# Mutating a helical minibinder against a HotDog ACOT-type domain

The starting design was a 77-residue minibinder that laid two helices across its target, a HotDog ACOT-type domain-containing protein from Bacillota. All structures and outcomes here are computational predictions, and none has been measured experimentally.

Target sequence: MIGVDRHIAAAHMVLGKDLNPHGTLFAGQAVSYMIECGFLAVQSFLHSSHIVCLGVDGLRFLRPVHKENTIQLDSLIVYAGTASVGVYVQLLIAGGGRQAAEGFVSFVCIDEQTGQSRPHGMILTSLSGNEKKLQDMYMTYKGMTR

Starting binder sequence: NEYRERMREAARSFQKKSRQLTEQLIQELEEVGSGKSEEEKRAKRKIAEKLERKRKEATASFFRKQKEIYREYKASQ

Structure prediction before any mutation:
């Protein structure tokens, strides 16, 4: 239902430069991929060109990712406030769909000239049961009431 | 309205391209195989670098399309 406009996928192969000293994907690089994927989902969803990342909530690293693994990232917009957007992002190891990381990324639309938040004018409609559950999780992390 | 529709079309096109590049990376890496030779490792690295460039180019093209749509909308105000 909320398919193409809310959902972005990306894929990368893990290279030697992306590894921590233990030979698995460095957490900082994983978060960078996750934020980028979420950013593109928001940029695709909003009609505004000026958005900034506010932070990440519920970040969990569930499985190690090794050199030359291919990873896939999926992002899904789960919350739209007046100026803010919340995105669920997960990182999967290709070839089995095993979840290696997940988290929620927050973005805000800003007025470039003033640097203050600006309403984006978009609303989220038609959330499925699973998407609504993710929205509820996001709102809990942000201290919001439904 | 026409502005929102054009922006949605640009986003759908970008999302489709992003999926295609994801599938291409996976397929090309699989075609090299799972060998451990330096030749195979170099081939995989070249594929990964190529697809990363293509992904960045697709993203830049998407941003340019959004700017074009916005400029045309403003010109019609």
């Amino acid at each position: 239902m909320i398919g193409v406009d809310r959902h972005i996928a990306a894929a990368h192969m893990v290279l030697g430069k992306d590894l921590n000293p233990h030979g698995t994907l460095f957490a900082g690089q994983a978060v960078s991929y996750m934020i980028e994927c979420g950013f593109l989902a928001v940029q695709s969803f909003l009609h505004s060109s000026h958005i900034v990342c506010l932070g990440v909530d519920g970040l969990r690293f569930l499985r190690p990712v090794h050199k030359e693994n291919t990873i896939q990232l999926d992002s899904l917009i789960v919350y739209a406030g007046t100026a803010s957007v919340g995105v669920y992002v997960q990182l999967l190891i290709a070839g089995g769909g095993r979840q290696a990381a997940e988290g929620f990324v927050s973005f805000v639309c800003i007025d470039e000239q003033t640097g203050q938040s600006r309403p984006h004018g978009m609303i989220l409609t038609s959330l499925s049961g699973n998407e609504k559950k993710l929205q509820d999780m996001y709102m809990t992390y942000k201290g919001m009431t439904r | 309205n026409e502005y929102r529709e054009r922006m949605r079309e640009a986003a759908r096109s970008f999302q489709k391209k992003s999926r295609q590049l994801t599938e291409q990376l996976i397929q090309e890496l699989e075609e090299v195989g799972s060998g451990k030779s330096e030749e195979e490792k170099r081939a995989k690295r070249k594929i990964a670098e190529k697809l990363e460039r293509k992904r960045k180019e697709a993203t830049a093209s998407f941003f340019r399309k959004q700017k074009e749509i916005y400029r045309e909308y403003k010109a019609s105000q």

The binder's first helix began near target His47 and Ser44, where it placed Tyr3, Met7 and Ala11. Binder Phe14 lay against target Ile8 and Leu40, and Gln15, Ser18, Thr22, Leu25 and Leu29 followed the target's chain from the Asp5 loop along a strand to Met13.

The second helix ran back the other way. Binder Lys44 and Ala48 flanked target Met13, while Glu52 and Arg55 met target His12. Binder Phe62, Phe63 and Gln66 rested on the target helix carrying Leu40, Gln43 and Ser44.

## The strand and its neighbors

The first mutant, Q15I, was inferior to the starting design by the score. Binder Gln15, in the first helix, had hydrogen-bonded to the backbone of target Asp5 and leaned on Asp5 and Ile8. With isoleucine, the binder could not be placed reliably. A short, branched hydrocarbon may be a poor match for a site with exposed polar backbone.

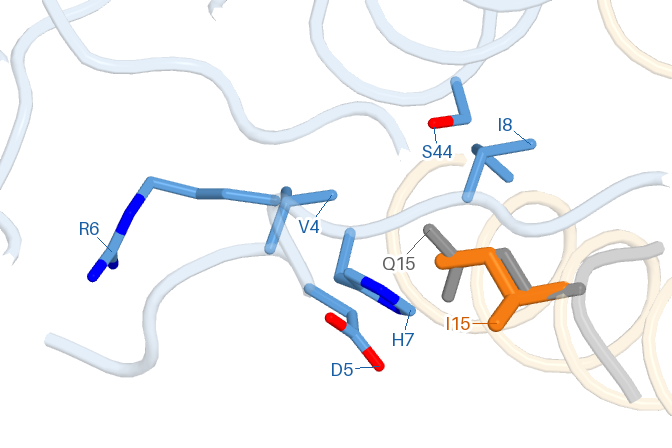
Q15I near target Asp5, His7, Ile8 and Ser44, with the old side chain in gray, the new one in orange and target residues in blue. Throughout, dashed lines are the polar contacts of just the one model drawn; the text goes by what most predictions agree on, which may be fewer bonds.

K41L, in the second helix, was predicted to be tolerated, with essentially no change. Binder Lys41 had only grazed target Glu68, whereas leucine rested against it. Nonpolar contact with an acidic residue probably offered little, and the mutation was not kept.

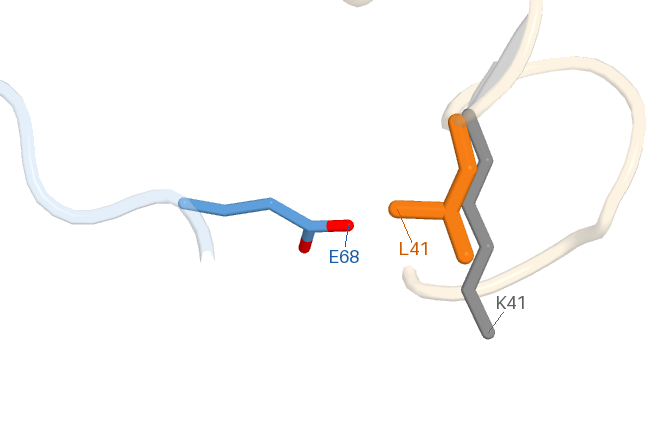
K41L beside target Glu68.

The double mutant R12Y with R55D was predicted to be severely damaging. Binder Arg12 had no lasting contact with the target, but Arg55 had lain against target His12 and formed a salt bridge with Glu36. The mutant had no dependable binding pose. Putting aspartate opposite a glutamate is the likelier cause, since it exchanges attraction for repulsion, although neither mutation was tried alone.

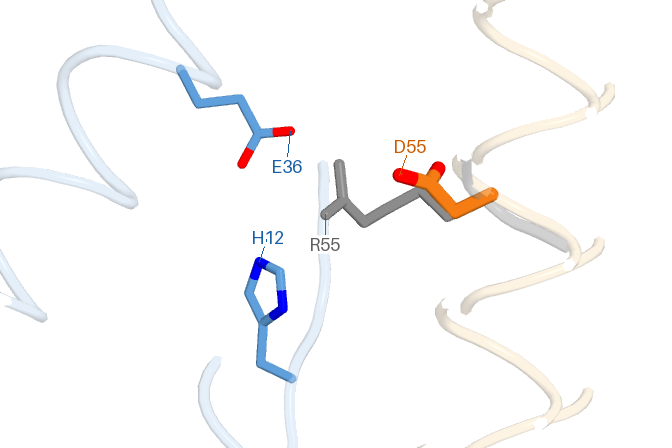
R55D near target His12 and Glu36, with the mutant laid onto the earlier design's pose.

L25Y was far inferior by the score. Binder Leu25 had fitted against target Ala11 and His12 on the strand, and with tyrosine the binder's placement became uncertain. The longer, rigid ring and its hydroxyl may not fit a space that suited leucine.

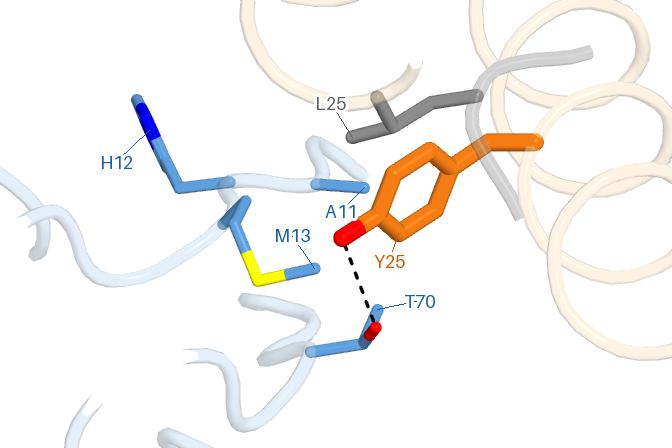
L25Y among target Ala11, His12, Met13 and Thr70.

For Q15F, the prediction was heavy damage. As with isoleucine, no trustworthy pose emerged to replace the glutamine's contacts with target Asp5 and Ile8. Both a branched and an aromatic hydrophobe had now fared poorly here, suggesting that the site preferred a flexible side chain with a polar end.

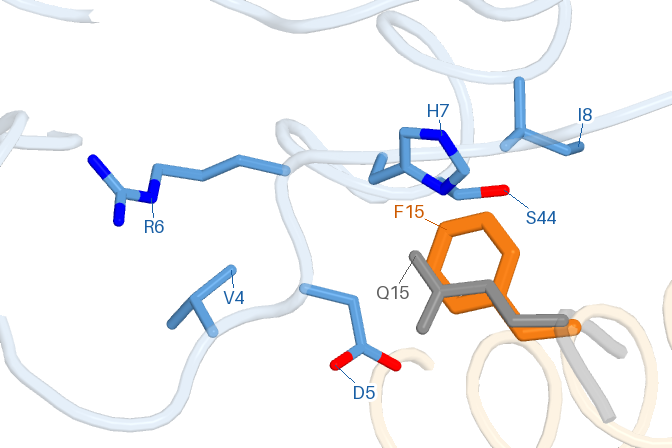
Q15F near target Asp5, His7, Ile8 and Ser44.

T22V was predicted to be advantageous and became the best design so far. Binder Thr22 had touched target Ala11, while valine reached Ala9, Ala10, Ala11 and Gln72. Valine has nearly the same shape as threonine, with a methyl in place of the hydroxyl, which plausibly suited this run of alanines. The gain came even though binder Ser18 lost its hydrogen bond to the backbone of target Ala9.

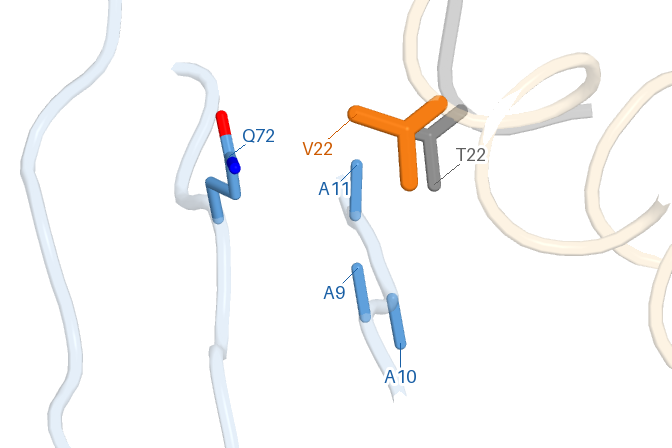
T22V against target Ala9, Ala10, Ala11 and Gln72.

## The loops around target Asp5 and His47

Added to the T22V design, R8H proved inferior by the score. Binder Arg8, in the first helix, had brushed target Asp5, and histidine made similarly faint contact with Val4 and Asp5. Such marginal contacts did not explain the drop.

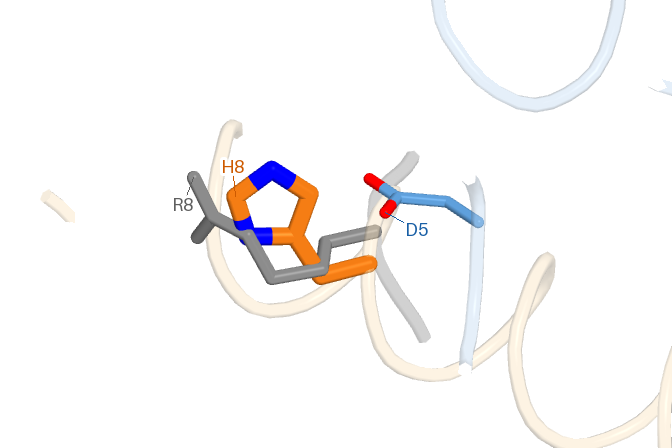
R8H near target Asp5.

Q15R was superior to the T22V design by the score and was carried forward. In that background, binder Gln15 had touched target His7 and hydrogen-bonded to its backbone. Arginine lay against target Ile8 instead, and binder Ile26 gained contact with target Gln72.

Arginine's flexible stem can cover a hydrophobic residue while its charged tip stays available to water or polar groups. That could explain why it fared differently from isoleucine and phenylalanine, though those were tried before T22V, and the arginine showed no steady hydrogen bond at this stage.

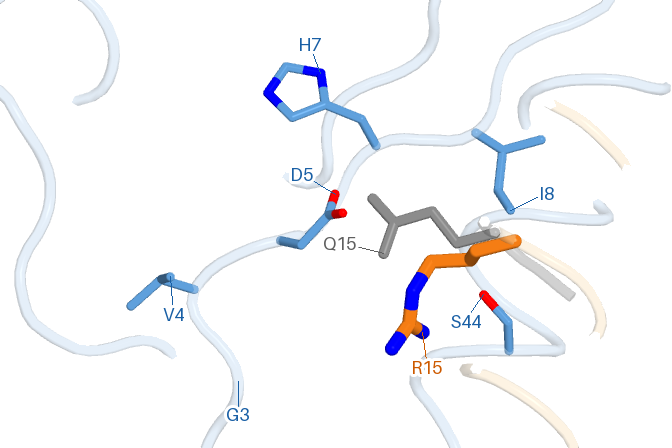
Q15R near target Asp5, His7, Ile8 and Ser44.

Next, A11I was predicted to be strongly damaging relative to the best design so far. Both binder Ala11 and its replacement touched target Ser44, but the surroundings changed. Binder Phe14 lost contact with target Leu40, and Ile26 with target Gln72. New hydrogen bonds from binder Arg15 to target Ser44 and the His7 backbone did not compensate. The larger side chain probably wedged the helix out of its close fit.

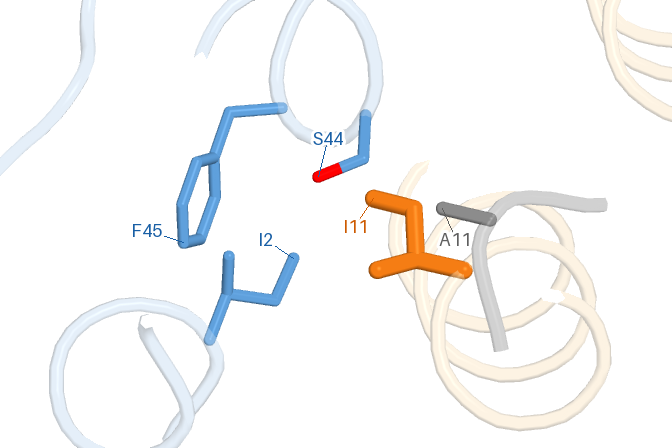
A11I near target Ile2, Ser44 and Phe45.

The mutant combining R8N and A11V was inferior by the score. Binder Arg8, which in this background only skimmed target His47, gave way to an asparagine that hydrogen-bonded to it. Valine kept the alanine's contact with target Ser44. Given the isoleucine result, crowding at position 11 was a reasonable suspect, but the effects of the two mutations could not be separated.

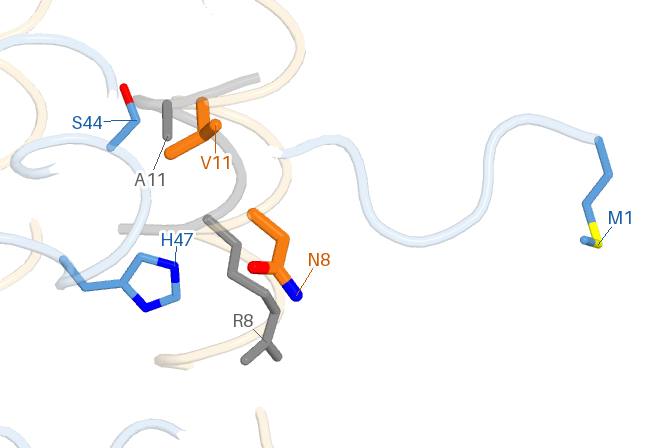
R8N and A11V near target Met1, Ser44 and His47.

## The second helix, away from the target

L51Y was predicted to be advantageous, and it joined T22V and Q15R in the best design so far. Neither leucine nor tyrosine at this binder position made sustained contact with the target, and binder Leu25 lost its contact with target His12. The contacts did not account for the gain, though an effect on the binder's own fold was possible.

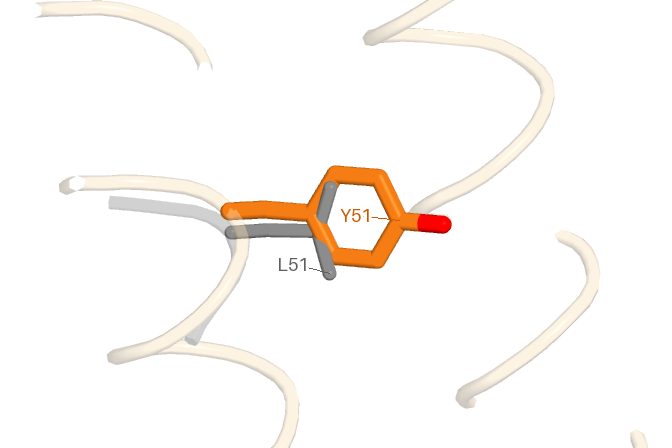
L51Y, with no target residue close enough to be drawn.

E57Q left the score about where it was and was not retained. Binder residue 57 stayed clear of the target as either glutamate or glutamine, so removing its charge apparently mattered little.

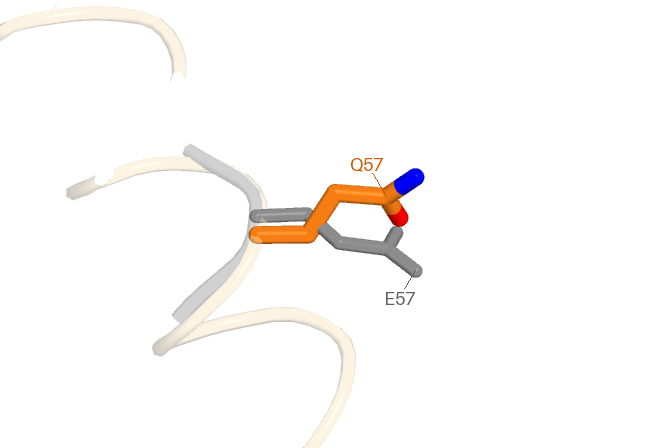
E57Q, with no target residue near enough to show.

## The first turns of the binder

R4N together with R8D was superior by the score, and both mutations were kept. Binder Arg4 had rested on target His47, while Arg8 had hardly reached it. Asn4 preserved the contact and added a hydrogen bond, and Asp8 also hydrogen-bonded to His47. Further along, binder Arg15 gained a hydrogen bond to the backbone of target Ser44.

Short polar side chains may meet the histidine ring more readily than long arginines. Neither mutation can take the credit alone, however, and Asn8 had also bonded to His47 in a mutant that scored worse.

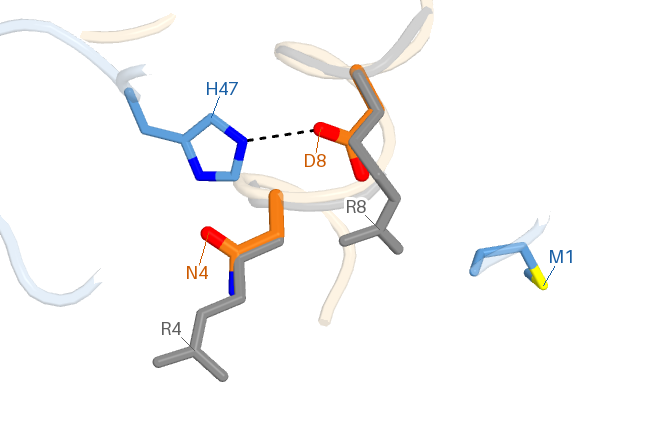
R4N and R8D near target Met1 and His47.

## Along the flanks of the helices

K44F, in the second helix, was predicted to be highly damaging. Phenylalanine lay against target Met13 just as binder Lys44 had, and binder Arg15 picked up a hydrogen bond to target Ser44. An aromatic ring often pairs well with methionine, and these contacts left the loss unexplained. Lysine's flexibility or charge may have mattered.

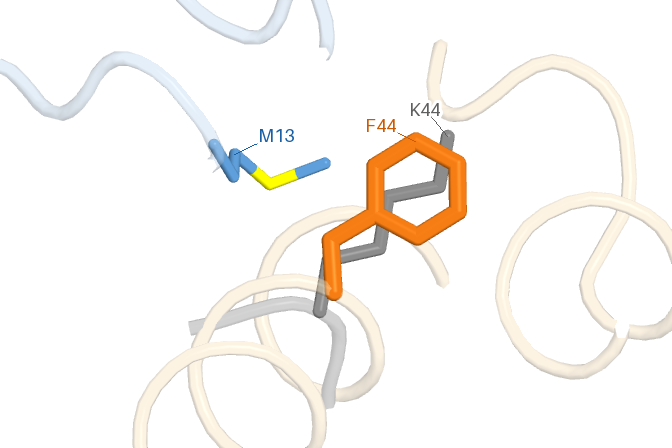
K44F beside target Met13.

S13A was predicted to be tolerated, making no real difference, and was left out. This position in the binder's first helix had no persistent target contact before or after. Alanine generally favors helices more than serine does, but no benefit showed here.

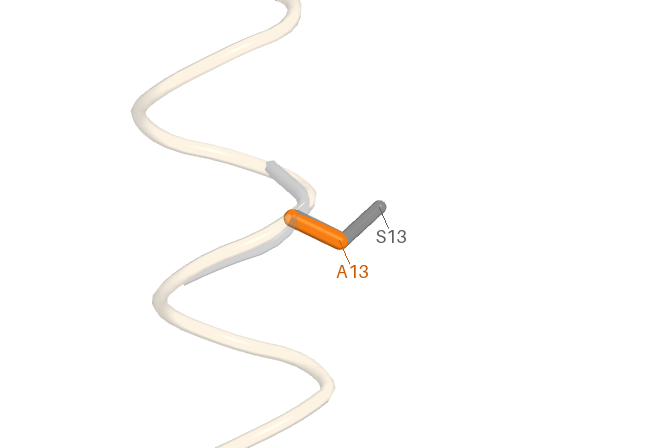
S13A, with no target residue within drawing range.

Pairing K41L with Q66K gave a mutant neither superior nor inferior by the score, so the best design so far stood. Binder Leu41 again settled against target Glu68. Lys66 kept the glutamine's hydrogen bonds to the side chain and backbone of target Gln43 and also reached the backbone of Leu46. Since K41L alone had been neutral earlier, lysine was probably an even exchange at position 66.

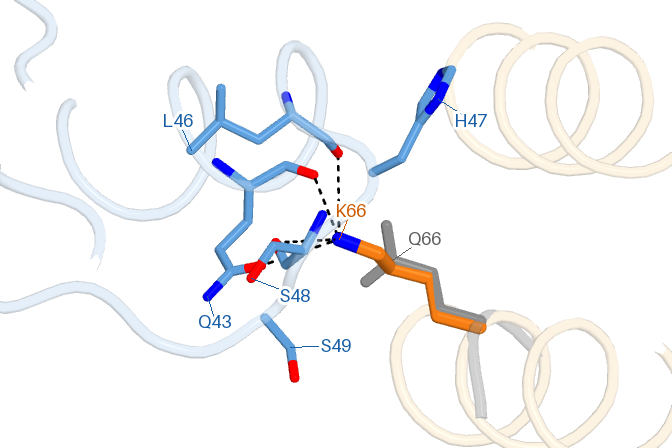
Q66K near target Gln43, Leu46, His47 and Ser48.

## What the target wants from a binder

The best design overall carried R4N, R8D, Q15R, T22V and L51Y. It was far superior to the start by the score, with a confidently predicted interface.

Final binder sequence: NEYNERMDEAARSFRKKSRQLVEQLIQELEEVGSGKSEEEKRAKRKIAEKYERKRKEATASFFRKQKEIYREYKASQ

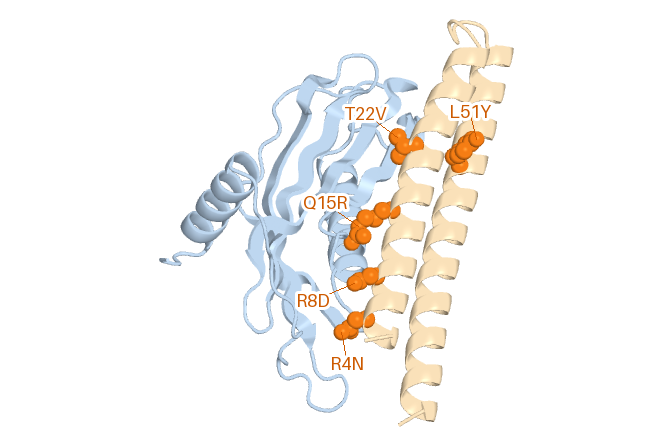
The final complex, with the target in pale blue, the binder in pale orange and side chains that differ from the start as orange spheres.

Along the target's alanine-rich strand, the predictions favored modest aliphatic side chains: valine at binder position 22, and leucine rather than tyrosine at 25. Opposite target Ser44, they favored keeping binder Ala11 small. Around target His47, they preferred the short polar pair Asn4 and Asp8, judged together.

At binder position 15, the predictions favored a long, flexible side chain with a polar tip. In the final model, Arg15 covered target Ile8 and hydrogen-bonded to the backbones of Asp5 and Ser44, while binder Arg19 formed a salt bridge with Asp5. Binder Phe14, Phe62 and Phe63 supplied aromatic contact around target Leu40, Gln43 and Ser44, although they were never varied.

On the second helix, the predictions supported lysine at 44 beside target Met13, tyrosine at 51 for unclear reasons, and probably arginine at 55 opposite target Glu36. Glutamine or lysine appeared acceptable at 66. The predictions argued against added bulk at binder position 11, isoleucine or phenylalanine at 15, the aromatic rings tried at 25 and 44, and, less certainly, an acid facing target Glu36.